# Side-chain swaps in an antibody against an HxlR-type protein

The target is an HxlR-type helix-turn-helix domain-containing protein from candidate division MSBL1. Its site spans helices and loops, with a hydrophobic surface, a few acidic side chains and a cluster of lysines and arginines.

Target sequence: MNEDKVVSAMDNLLCRKWTLRLLMNLQANSPRRFNEISNDLSGISSKTLSKRLKTLKAKSIIKRKSYSEIPPRVEYSLTEKGEKLIKSFDDVMKWAENWM

Starting antibody Fv: VH: EVQLQQSGPELVQPGASVKISCKTSGYPFLMLLMHWVKQSHGKSLEWIGGILPIFGLSSYKQSFKDKATLTVDKSSSTAYMELNSLTSEDSAVYYCATNDMDYWGQGTLVTVSA VL: DILLTQSPAILSVSPGERVSFSCRASQSVEEELHWFQQRINGSPRLLIEYADELASGIPSRFSGSGSGTDFTLTINSVESEDIADYYCQQSQISPRTFGSGTKLEIK

Predicted starting complex, target first:
């Protein structure tokens, strides 16, 4: 296992500020609109939130759905890949709770 | 409140090793990176490496791979950095920092005497 | 490794003046550029993260801007407590790197 690659990948995704909180928010409250996520993640800028959502969508961890309504409604939720990612992370967190 | 408390200053001879500690409190130590940074007198900051405590996995800037070793003690939420084969160029203040670098230790001065 | 070039090396201004610090990256770091303050004998203090997000507890007179390769830290009205060295840092590409720093002096 290449430790440098693993640590770098974690640093560039899950360890970036807001990313884990965003995924946990979607796990708990999905689906969510942009402004609802923004309000739940107090202190995040719209620019940063938009970038995090774009990155996660590009990696197929979340999905964006637009509804044909007036005014249009846009919602975000976890994909199956995203659900599995958070499930794996939940197991690590449960392990940590037993030893903390 | 997040706090990082580093071990005290070290005065060591060339060729020796030193191990610096960084005890954390109020921080989800296991799940997030801990960073180490070097600052030589009058110079800028230089990232040494980071460690992901839950797996004990570390990454280093290339120039530090043979100089520094990062470890953790999970039970005490303490990170360590060992510097080996010390020379005068290793004399510096060394910091630990949290994942987002929003909290820093107070720094540990290492002085390598001639 | 990404080189961050800060200019000027020294800024000397009077209290109340507006000052700007420049940081240029050798290649795009997108928005992954952060600013730190370091007072004499102090640890680095995070001021701005992700180019323009004010860190917790930092006065609103500090602001950041930029994207890609050119970034600016601004203090709208300098106070005597702002005497310090200022560093930029990028986190887009490992290893994380810091700029050479700009020293702020108050007349």
């Amino acid at each position: 296992m290449n430790e440098d690659k693993v640590v770098s990948a974690m640093d560039n995704l899950l360890c970036r500020k807001w990313t884990l909180r965003l995924l946990m928010n979607l796990q708990a409250n999905s689906p969510r609109r942009f402004n609802e996520i923004s309000n739940d993640l107090s202190g995040i800028s719209s620019k940063t939130l938009s970038k995090r959502l774009k990155t996660l969508k590009a990696k197929s961890i979340i999905k964006r759905k637009s509804y044909s309504e007036i005014p249009p409604r846009v919602e975000y939720s976890l994909t199956e890949k995203g659900e599995k990612l958070i499930k794996s992370f939940d197991d690590v967190m449960k392990w940590a709770e037993n030893w903390m | 409140e997040v706090q990082l408390q580093q071990s005290g200053p070290e005065l060591v001879q060339p060729g020796a090793s030193v191990k610096i500690s960084c005890k954390t409190s109020g921080y989800p130590f296991l799940m997030l990176l801990m960073h180490w940074v070097k600052q030589s007198h009058g110079k800028s900051l230089e990232w040494i490496g980071g460690i992901l405590p839950i797996f004990g996995l570390s990454s280093y800037k290339q120039s530090f791979k043979d100089k520094a070793t990062l470890t953790v003690d999970k039970s005490s939420s303490t990170a360590y950095m060992e510097l080996n084969s010390l020379t005068s160029e290793d004399s510096a203040v060394y910091y630990c920092a949290t994942n987002d670098m929003d909290y820093w230790g107070q720094g540990t001065l290492v002085t390598v005497s001639a | 490794d990404i080189l961050l070039t800060q200019s000027p090396a020294i800024l000397s201004v009077s209290p109340g003046e507006r000052v700007s610090f420049s940081c240029r990256a050798s290649q795009s770091v997108e928005e992954e550029l952060h600013w730190f303050q370091q007072r004499i004998n102090g640890s680095p203090r995070l001021l701005i993260e992700y180019a323009d997000e004010l860190a917790s507890g930092i006065p609103s007179r500090f602001s950041g801007s930029g994207s890609g390769t050119d970034f600016t830290l601004t203090i709208n009205s300098v106070e005597s407590e702002d005497i310090a060295d200022y560093y930029c840092q990028q986190s887009q590409i490992s290893p994380r790197t810091f700029g050479s720093g700009t020293k702020l002096e108050i007349k």

All the structures and changes in binding here come from computation, not measurement. Numbering runs sequentially along each chain. Binder residues carry VH or VL, and all others belong to the target.

At the start, VH lays hydrophobic side chains against Val6, Met10, Phe89 and Val92, while VL sets acids against Arg16, Lys17, Lys47 and Lys51. Each variant is built on the baseline, the best design so far.

## VH Asn99Arg and VL Ser94Ala

Do these swaps make the binder less effective? Yes, it is predicted to bind less well, and neither is kept. VH Asn99 rests against Cys15 and hydrogen-bonds to its backbone, while VL Ser94 only grazes Ser8. The variant cannot be placed reliably. A long, positive arginine may be unwelcome beside Arg16 and Lys17, though the two swaps are not tested apart.

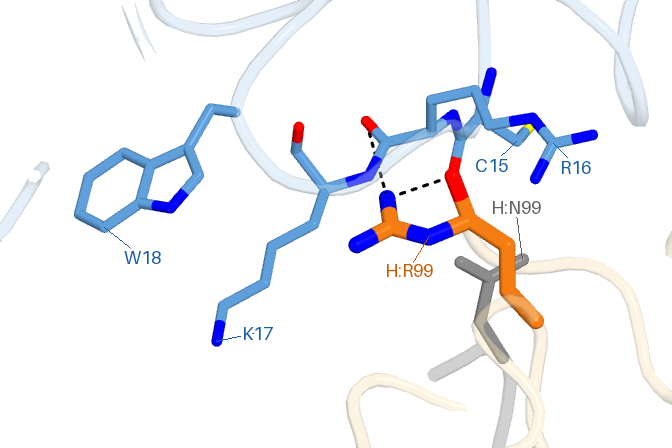
VH Asn99Arg is shown with the old side chain in gray, the new in orange, and target Cys15, Arg16, Lys17 and Trp18 in blue. Dashes in these pictures mark polar contacts in a single prediction; only those that persist from model to model count as bonds in the text.

## VL Tyr50Asn

Would VL Tyr50Asn be expected to raise or lower binding? Lower it, most likely, so the baseline stands. The tyrosine lies against Arg52. With asparagine there is no trustworthy model of the complex, which leaves the cause open.

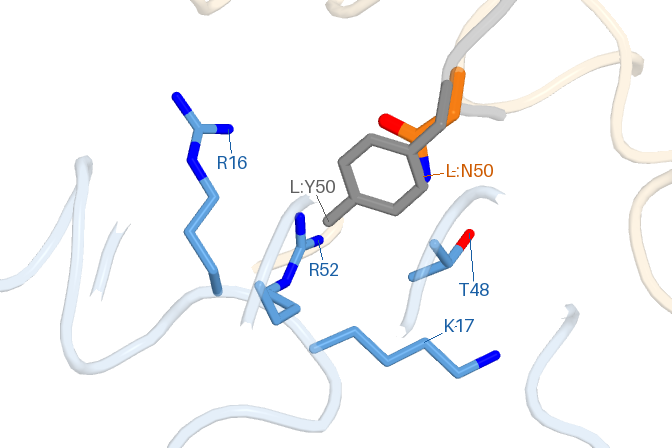
VL Tyr50Asn is shown with target Arg16, Lys17, Thr48 and Arg52.

## VH Ser58Asn

Is binding enhanced by VH Ser58Asn? No, predicted binding is diminished, and serine stays. This CDR-H2 residue has a backbone hydrogen bond with Glu3. Asparagine could in principle keep it, and the variant's placement is uncertain, so the contacts do not explain the loss.

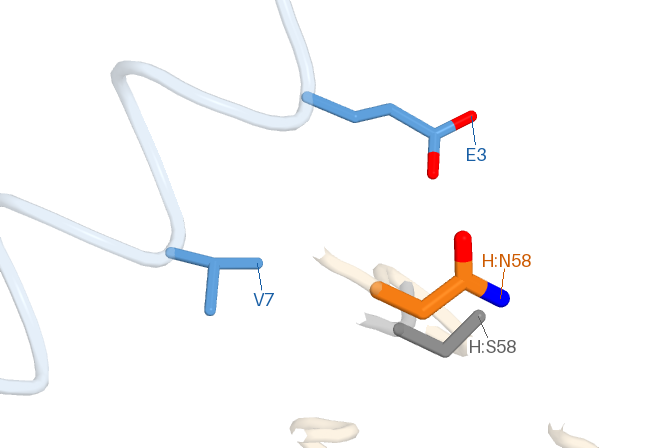
VH Ser58Asn appears with target Glu3 and Val7.

## VL Glu30Asp

After VL Glu30Asp, does the binder hold on more or less tightly? Apparently neither: computed binding is about the same, and the baseline stands. The swap shortens a CDR-L1 side chain while keeping its charge. Neither acid has a steady partner here, which probably explains the indifference.

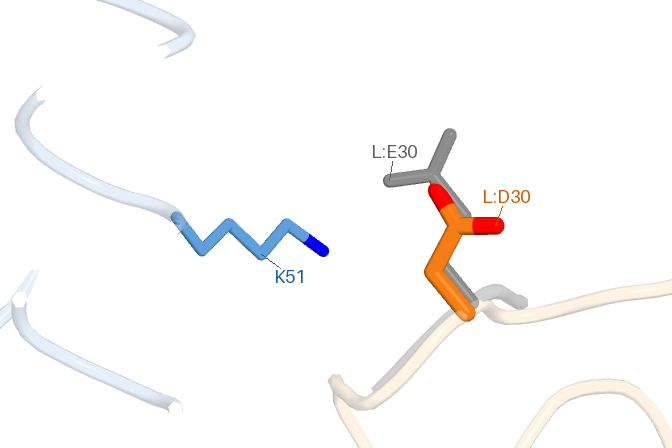
VL Glu30Asp is drawn with target Lys51.

## VL Ser91Trp

Does VL Ser91Trp show enhanced affinity over the baseline? No, predicted affinity is comparable, and the swap is not kept. In CDR-L3, serine only brushes Asn12 and Arg16. Tryptophan lies against Asp11 and Arg16, with a hydrogen bond to the first and a backbone hydrogen bond to the second. VL Glu32 gains a salt bridge to Arg52, while VL Glu53 loses its packing against Thr48. A busier interface need not be a better one.

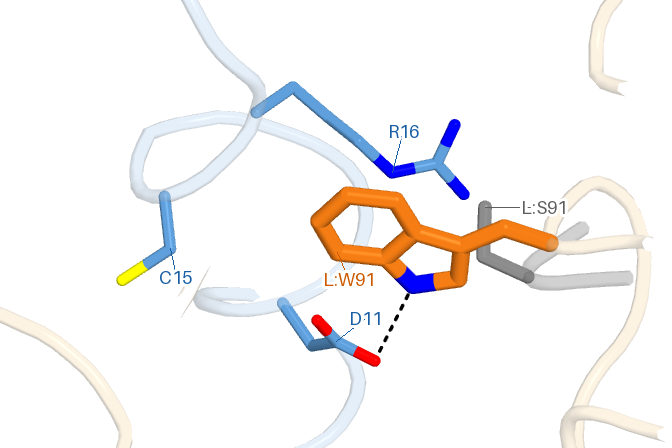
VL Ser91Trp is shown with target Asp11, Cys15 and Arg16.

## VL Glu31Arg

Before anyone orders VL Glu31Arg, does it hurt binding? Yes, binding is predicted to suffer, so the swap is dropped. The glutamate forms a salt bridge with Lys51. No dependable structure emerges for the variant, but a positive charge facing Lys47 and Lys51 would plausibly be repelled.

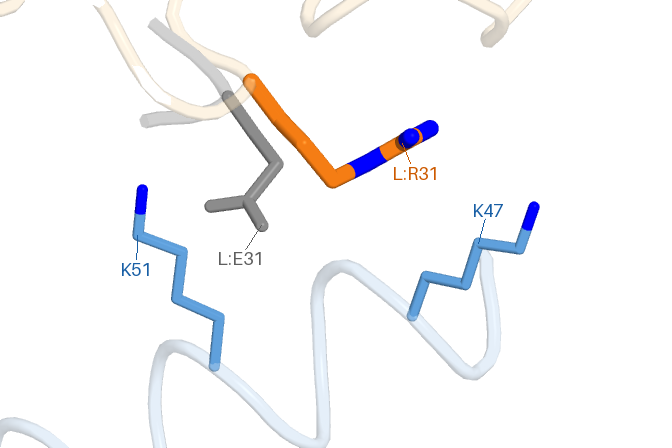
VL Glu31Arg appears with target Lys47 and Lys51.

## VL Glu32Tyr

Does VL Glu32Tyr make the binder less effective? No, it is predicted to be about equally effective, and the baseline stays. The salt bridge to Arg16 gives way to tyrosine packing against Asn12. Neighbors may compensate: VL Glu31 now pairs with Arg16, VL Glu53 pairs with Arg52, and VL Ser91 gains a backbone hydrogen bond with Asn12.

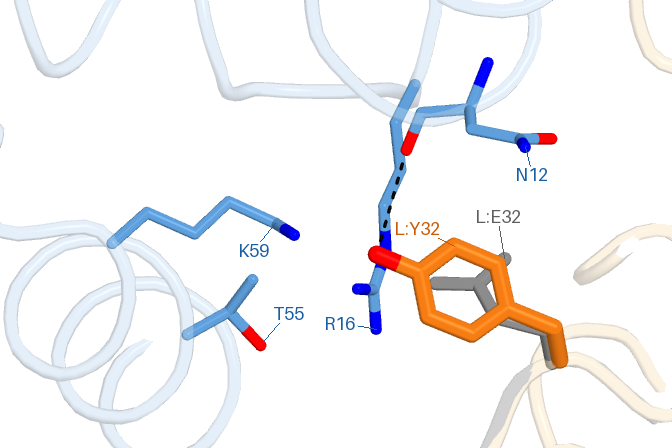
VL Glu32Tyr is shown with target Asn12, Arg16, Thr55 and Lys59, the old binder overlaid on the new pose.

## VH Asp100Gln and VL Ser91Asp

Should we expect this pair to raise or lower binding? Raise it, most likely, and by a large margin, so both swaps enter the baseline. VH Gln100 lies against Lys17 as the aspartate did. VL Asp91 replaces a glancing contact with a salt bridge and a backbone hydrogen bond to Arg16.

Elsewhere, Lys51 gains a salt bridge from VL Glu32 and a hydrogen bond from VL Gln92. VH Leu52 reaches Val7, and VL Glu53 loses its packing against Thr48. Pairing a compact acid with Arg16 is an appealing explanation, but the credit cannot be divided between the swaps.

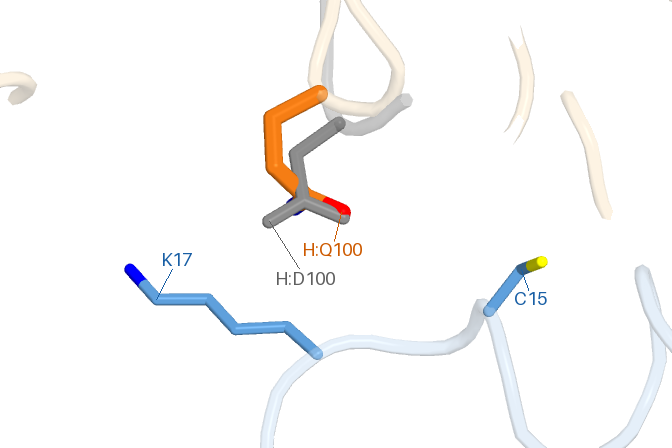
VH Asp100Gln is drawn with target Cys15 and Lys17.

## VH Ser59Pro, VL Glu32Ser and VL Asp52Glu

Is binding enhanced by these three swaps? No, it is predicted to be greatly diminished, and none is kept. In the baseline, VH Ser59 hydrogen-bonds to Asp4 and touches Val7, VL Glu32 bridges Arg16 and Lys51, and VL Asp52 scarcely reaches Lys47. The variant's binding geometry is unresolved. Losing both a hydroxyl and a well-placed charge could be costly, and proline may also strain CDR-H2.

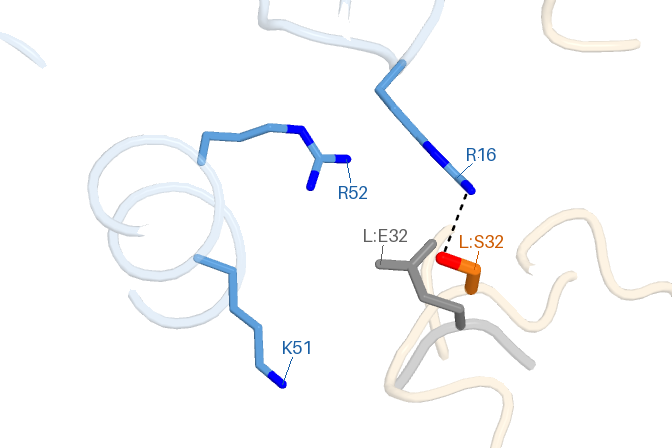
VL Glu32Ser appears with target Arg16, Lys51 and Arg52.

## VH Leu52Trp

After VH Leu52Trp, is the target held more or less tightly? Less tightly, the prediction suggests, so leucine stays. Leucine fits against both Val7 and Met10, whereas tryptophan keeps only Met10. The bulky ring may suit this patch less well, even though an unfavorable approach between VL Arg96 and Arg16 disappears.

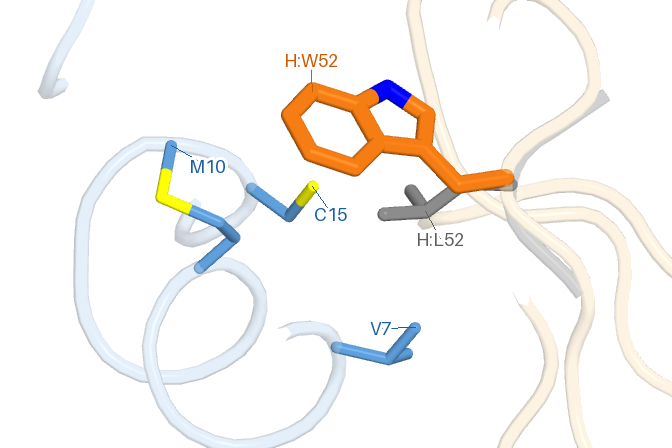
VH Leu52Trp is shown with target Val7, Met10 and Cys15.

## VL Asp91Thr and VL Arg96Ser

Does this variant show enhanced affinity? No, computed affinity falls sharply, and the baseline stands. VL Asp91 pairs with Arg16, and VL Arg96 pairs with Asp11 while sitting close to the like charge of Arg16. The new complex is too uncertain to read, but neutral side chains can make neither salt bridge, which probably outweighs any relief from repulsion.

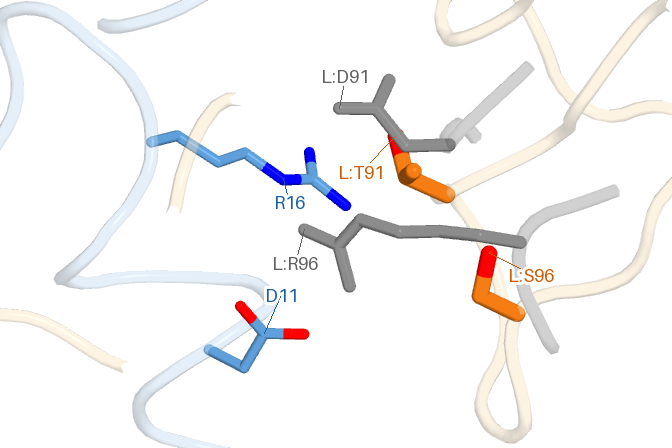
VL Asp91Thr and VL Arg96Ser are drawn with target Asp11 and Arg16.

## VH Leu30Phe, VH Leu52Arg and VL Arg96Ser

If this trio were up for synthesis, should we worry about binding? Yes, it is predicted to suffer badly, and all three swaps are dropped. VH Leu30 touches Ala96, VH Leu52 covers Val7 and Met10, and VL Arg96 pairs with Asp11. The variant finds no convincing placement. Putting a charge on a hydrophobic patch and removing a salt bridge could both contribute.

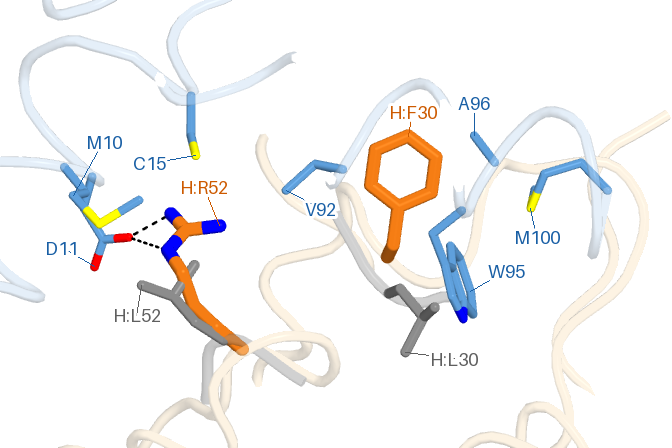
VH Leu52Arg and VH Leu30Phe appear with target Met10, Asp11, Cys15, Val92, Trp95, Ala96 and Met100.

## VH Gly50Arg, VL Glu32Arg and VL Tyr50Asp

Do these swaps leave the binder less effective? Yes, by prediction, so the baseline is unchanged. VH Arg50 touches Val7 and pairs with Asp11, where glycine had no steady contact. VL Asp50 trades the tyrosine's packing against Lys17 for salt bridges to Arg16 and Arg52, plus contact with Lys51.

However, VL Arg32 puts a positive charge against Arg16, where glutamate bridged Arg16 and Lys51. VL Glu30 also loses a salt bridge to Lys51, VL Asp91 its backbone hydrogen bond with Arg16, and VH Leu52 its contact with Val7. These costs seem to outweigh the gains.

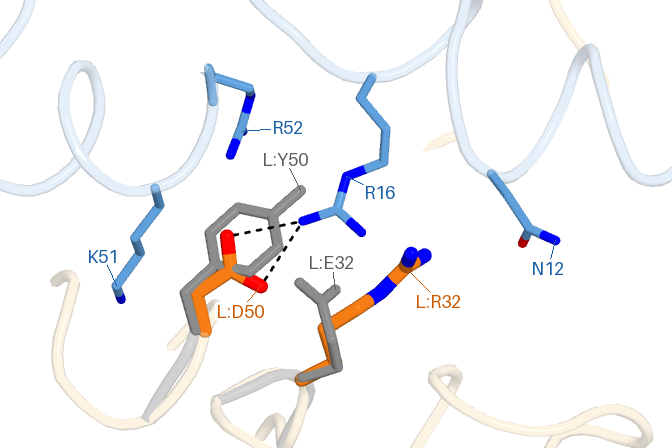
VL Tyr50Asp and VL Glu32Arg are shown with target Asn12, Arg16, Lys51 and Arg52, the old binder overlaid on the new pose.

## VL Glu32Met

Would VL Glu32Met be expected to raise or lower binding? Lower it, most likely, and steeply, so glutamate stays. The variant cannot be modelled with confidence, but uncharged methionine cannot form the salt bridges to Arg16 and Lys51. Why was tyrosine tolerated earlier? Perhaps because in that baseline the glutamate bridged only Arg16, a job a neighbor could take over.

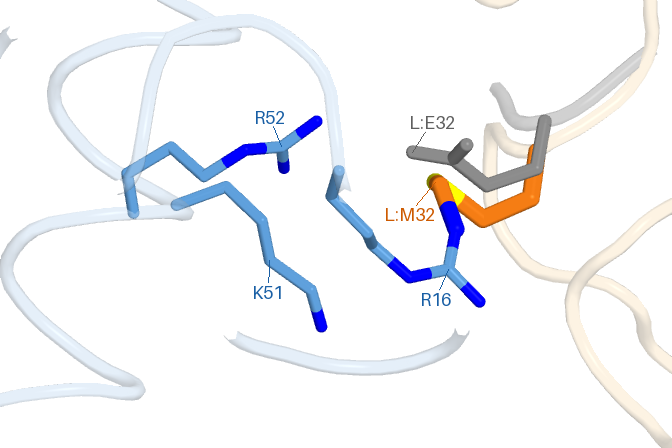
VL Glu32Met is drawn with target Arg16, Lys51 and Arg52.

## VL Glu30Trp

Is binding enhanced by VL Glu30Trp? No, modelled binding is diminished, and the swap is dropped. Though unpartnered at the start, VL Glu30 pairs with Lys51 in this baseline. Tryptophan rests against Ala58 instead, and VH Leu52 loses Val7. A little hydrophobic contact seems a poor trade for the salt bridge, even with VL Arg96 no longer close to Arg16.

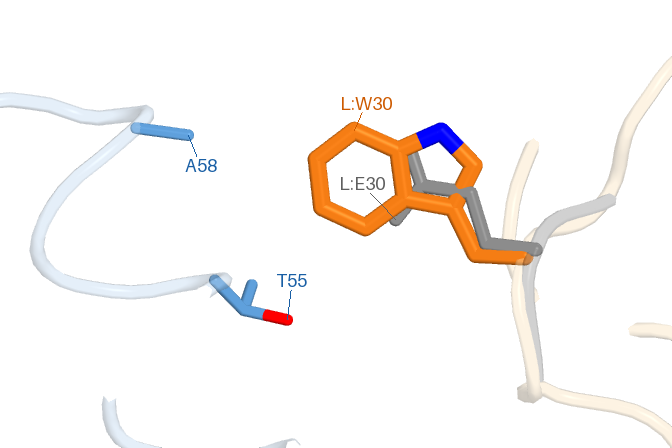
VL Glu30Trp appears with target Thr55 and Ala58, the old binder overlaid on the new pose.

## VH Met31Ala, VL Glu31Leu and VL Arg96Lys

After these swaps, does the binder hold on more or less tightly? More tightly, the prediction suggests, and all three join the baseline. VH Met31 lay against Phe89 and Met93, whereas alanine just grazes Val92. VL Leu31 touches Lys47 as glutamate did. VL Lys96 keeps both the salt bridge to Asp11 and the closeness to Arg16. These contacts do not explain the gain, and no single swap can claim it.

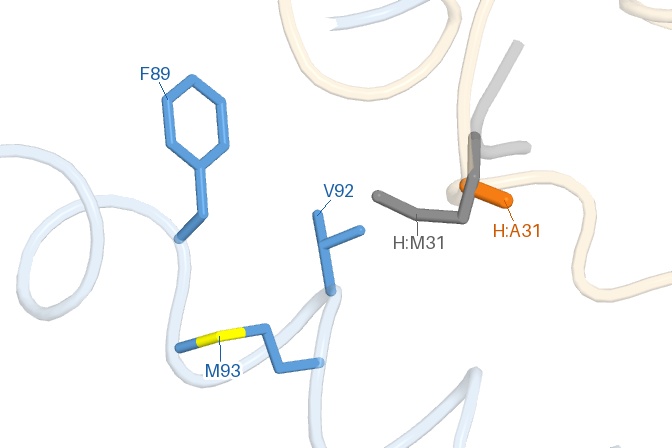
VH Met31Ala is shown with target Phe89, Val92 and Met93.

## VH Leu32Asn, VH Ser58Ile and VL Asp91Ser

Before this variant goes on an order sheet, does it hurt binding? Yes, binding is predicted to suffer greatly, and the baseline stands. VH Leu32 nestles against Cys15 and Leu20, VH Ser58 has its backbone hydrogen bond with Glu3, and VL Asp91 pairs with Arg16. Without a reliable new structure, we can only suspect the lost hydrophobic packing and charge, alongside a change at VH Ser58, where asparagine also fared poorly.

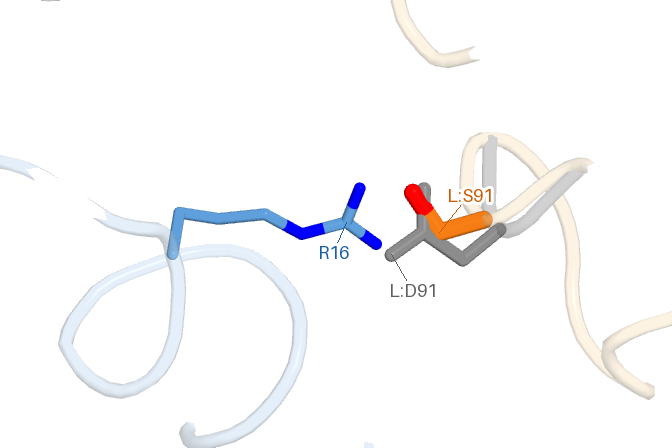
VL Asp91Ser is drawn with target Arg16, the variant overlaid on the earlier design's pose.

## VL Tyr50Pro

Does VL Tyr50Pro make the binder less effective? No, it is predicted to be more effective, and proline is kept. In the baseline, tyrosine lies against Lys17 and hydrogen-bonds to its backbone and to Arg52. Proline only skims Lys17 and Thr48, but its surroundings adjust. VL Glu53 gains a salt bridge to Lys17, while VL Glu49 exchanges its own for a backbone hydrogen bond. VL Glu32 settles against Arg16, and VL Lys96 is no longer close to that arginine.

Since asparagine fared worse here in the starting design, the benefit may come from proline's shaping of CDR-L2 more than from removing the aromatic ring.

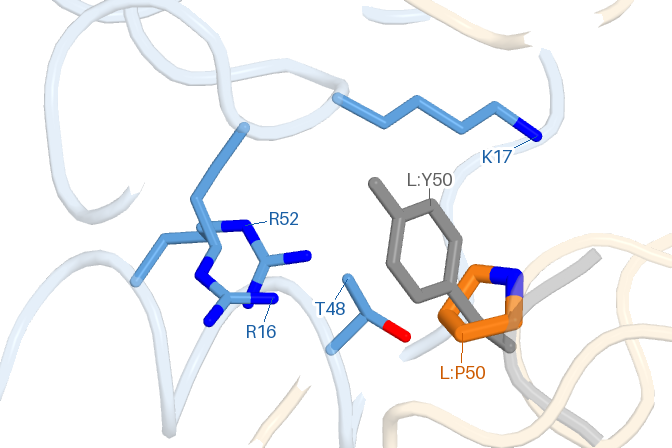
VL Tyr50Pro appears with target Arg16, Lys17, Thr48 and Arg52.

## What this target wants from a binder

The best design carries VH Met31Ala and VH Asp100Gln, together with VL Glu31Leu, VL Tyr50Pro, VL Ser91Asp and VL Arg96Lys. It is predicted to bind far better than the start, and its interface is modelled with confidence.

Final sequence: VH: EVQLQQSGPELVQPGASVKISCKTSGYPFLALLMHWVKQSHGKSLEWIGGILPIFGLSSYKQSFKDKATLTVDKSSSTAYMELNSLTSEDSAVYYCATNQMDYWGQGTLVTVSA VL: DILLTQSPAILSVSPGERVSFSCRASQSVELELHWFQQRINGSPRLLIEPADELASGIPSRFSGSGSGTDFTLTINSVESEDIADYYCQQDQISPKTFGSGTKLEIK

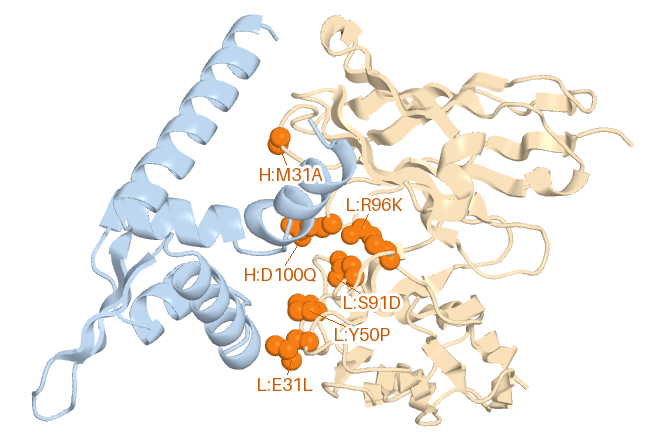
The whole final complex is shown with the target in pale blue, the binder in pale orange, and side chains that differ from the start as orange spheres.

The predictions favor acids facing the target's basic cluster: VL Asp91 at Arg16, VL Glu32 among Arg16, Lys51 and Arg52, VL Glu30 at Lys51, and VL Glu53 at Lys17. VL Pro50 appears to help arrange this network while touching little itself. The target's acids call for the opposite charge, with VL Lys96 at Asp11 and VH Lys65 at Asp4.

On the hydrophobic surface, they favor medium-sized aliphatic side chains: VH Leu32 against Leu14, Cys15 and Leu20, VH Leu52 against Val7 and Met10, VH Ile54 against Val92, and VH Leu57 against Met1 and Val6. Small polar residues supply hydrogen bonds, with VH Ser58 at Glu3, VH Ser59 at Asp4, and VH Asn99 at the backbone of Cys15. Several of these preferences rest only on the modelled structure or on combined swaps.

The predictions argue against arginine at VL positions 31 and 32, tryptophan in place of VH Leu52 or VL Glu30, a larger residue at VH Ser58, and removing the charges at VL positions 32, 91 and 96 once their network has formed. Overall, they favor matched charges and side chains that fit over simply adding contacts.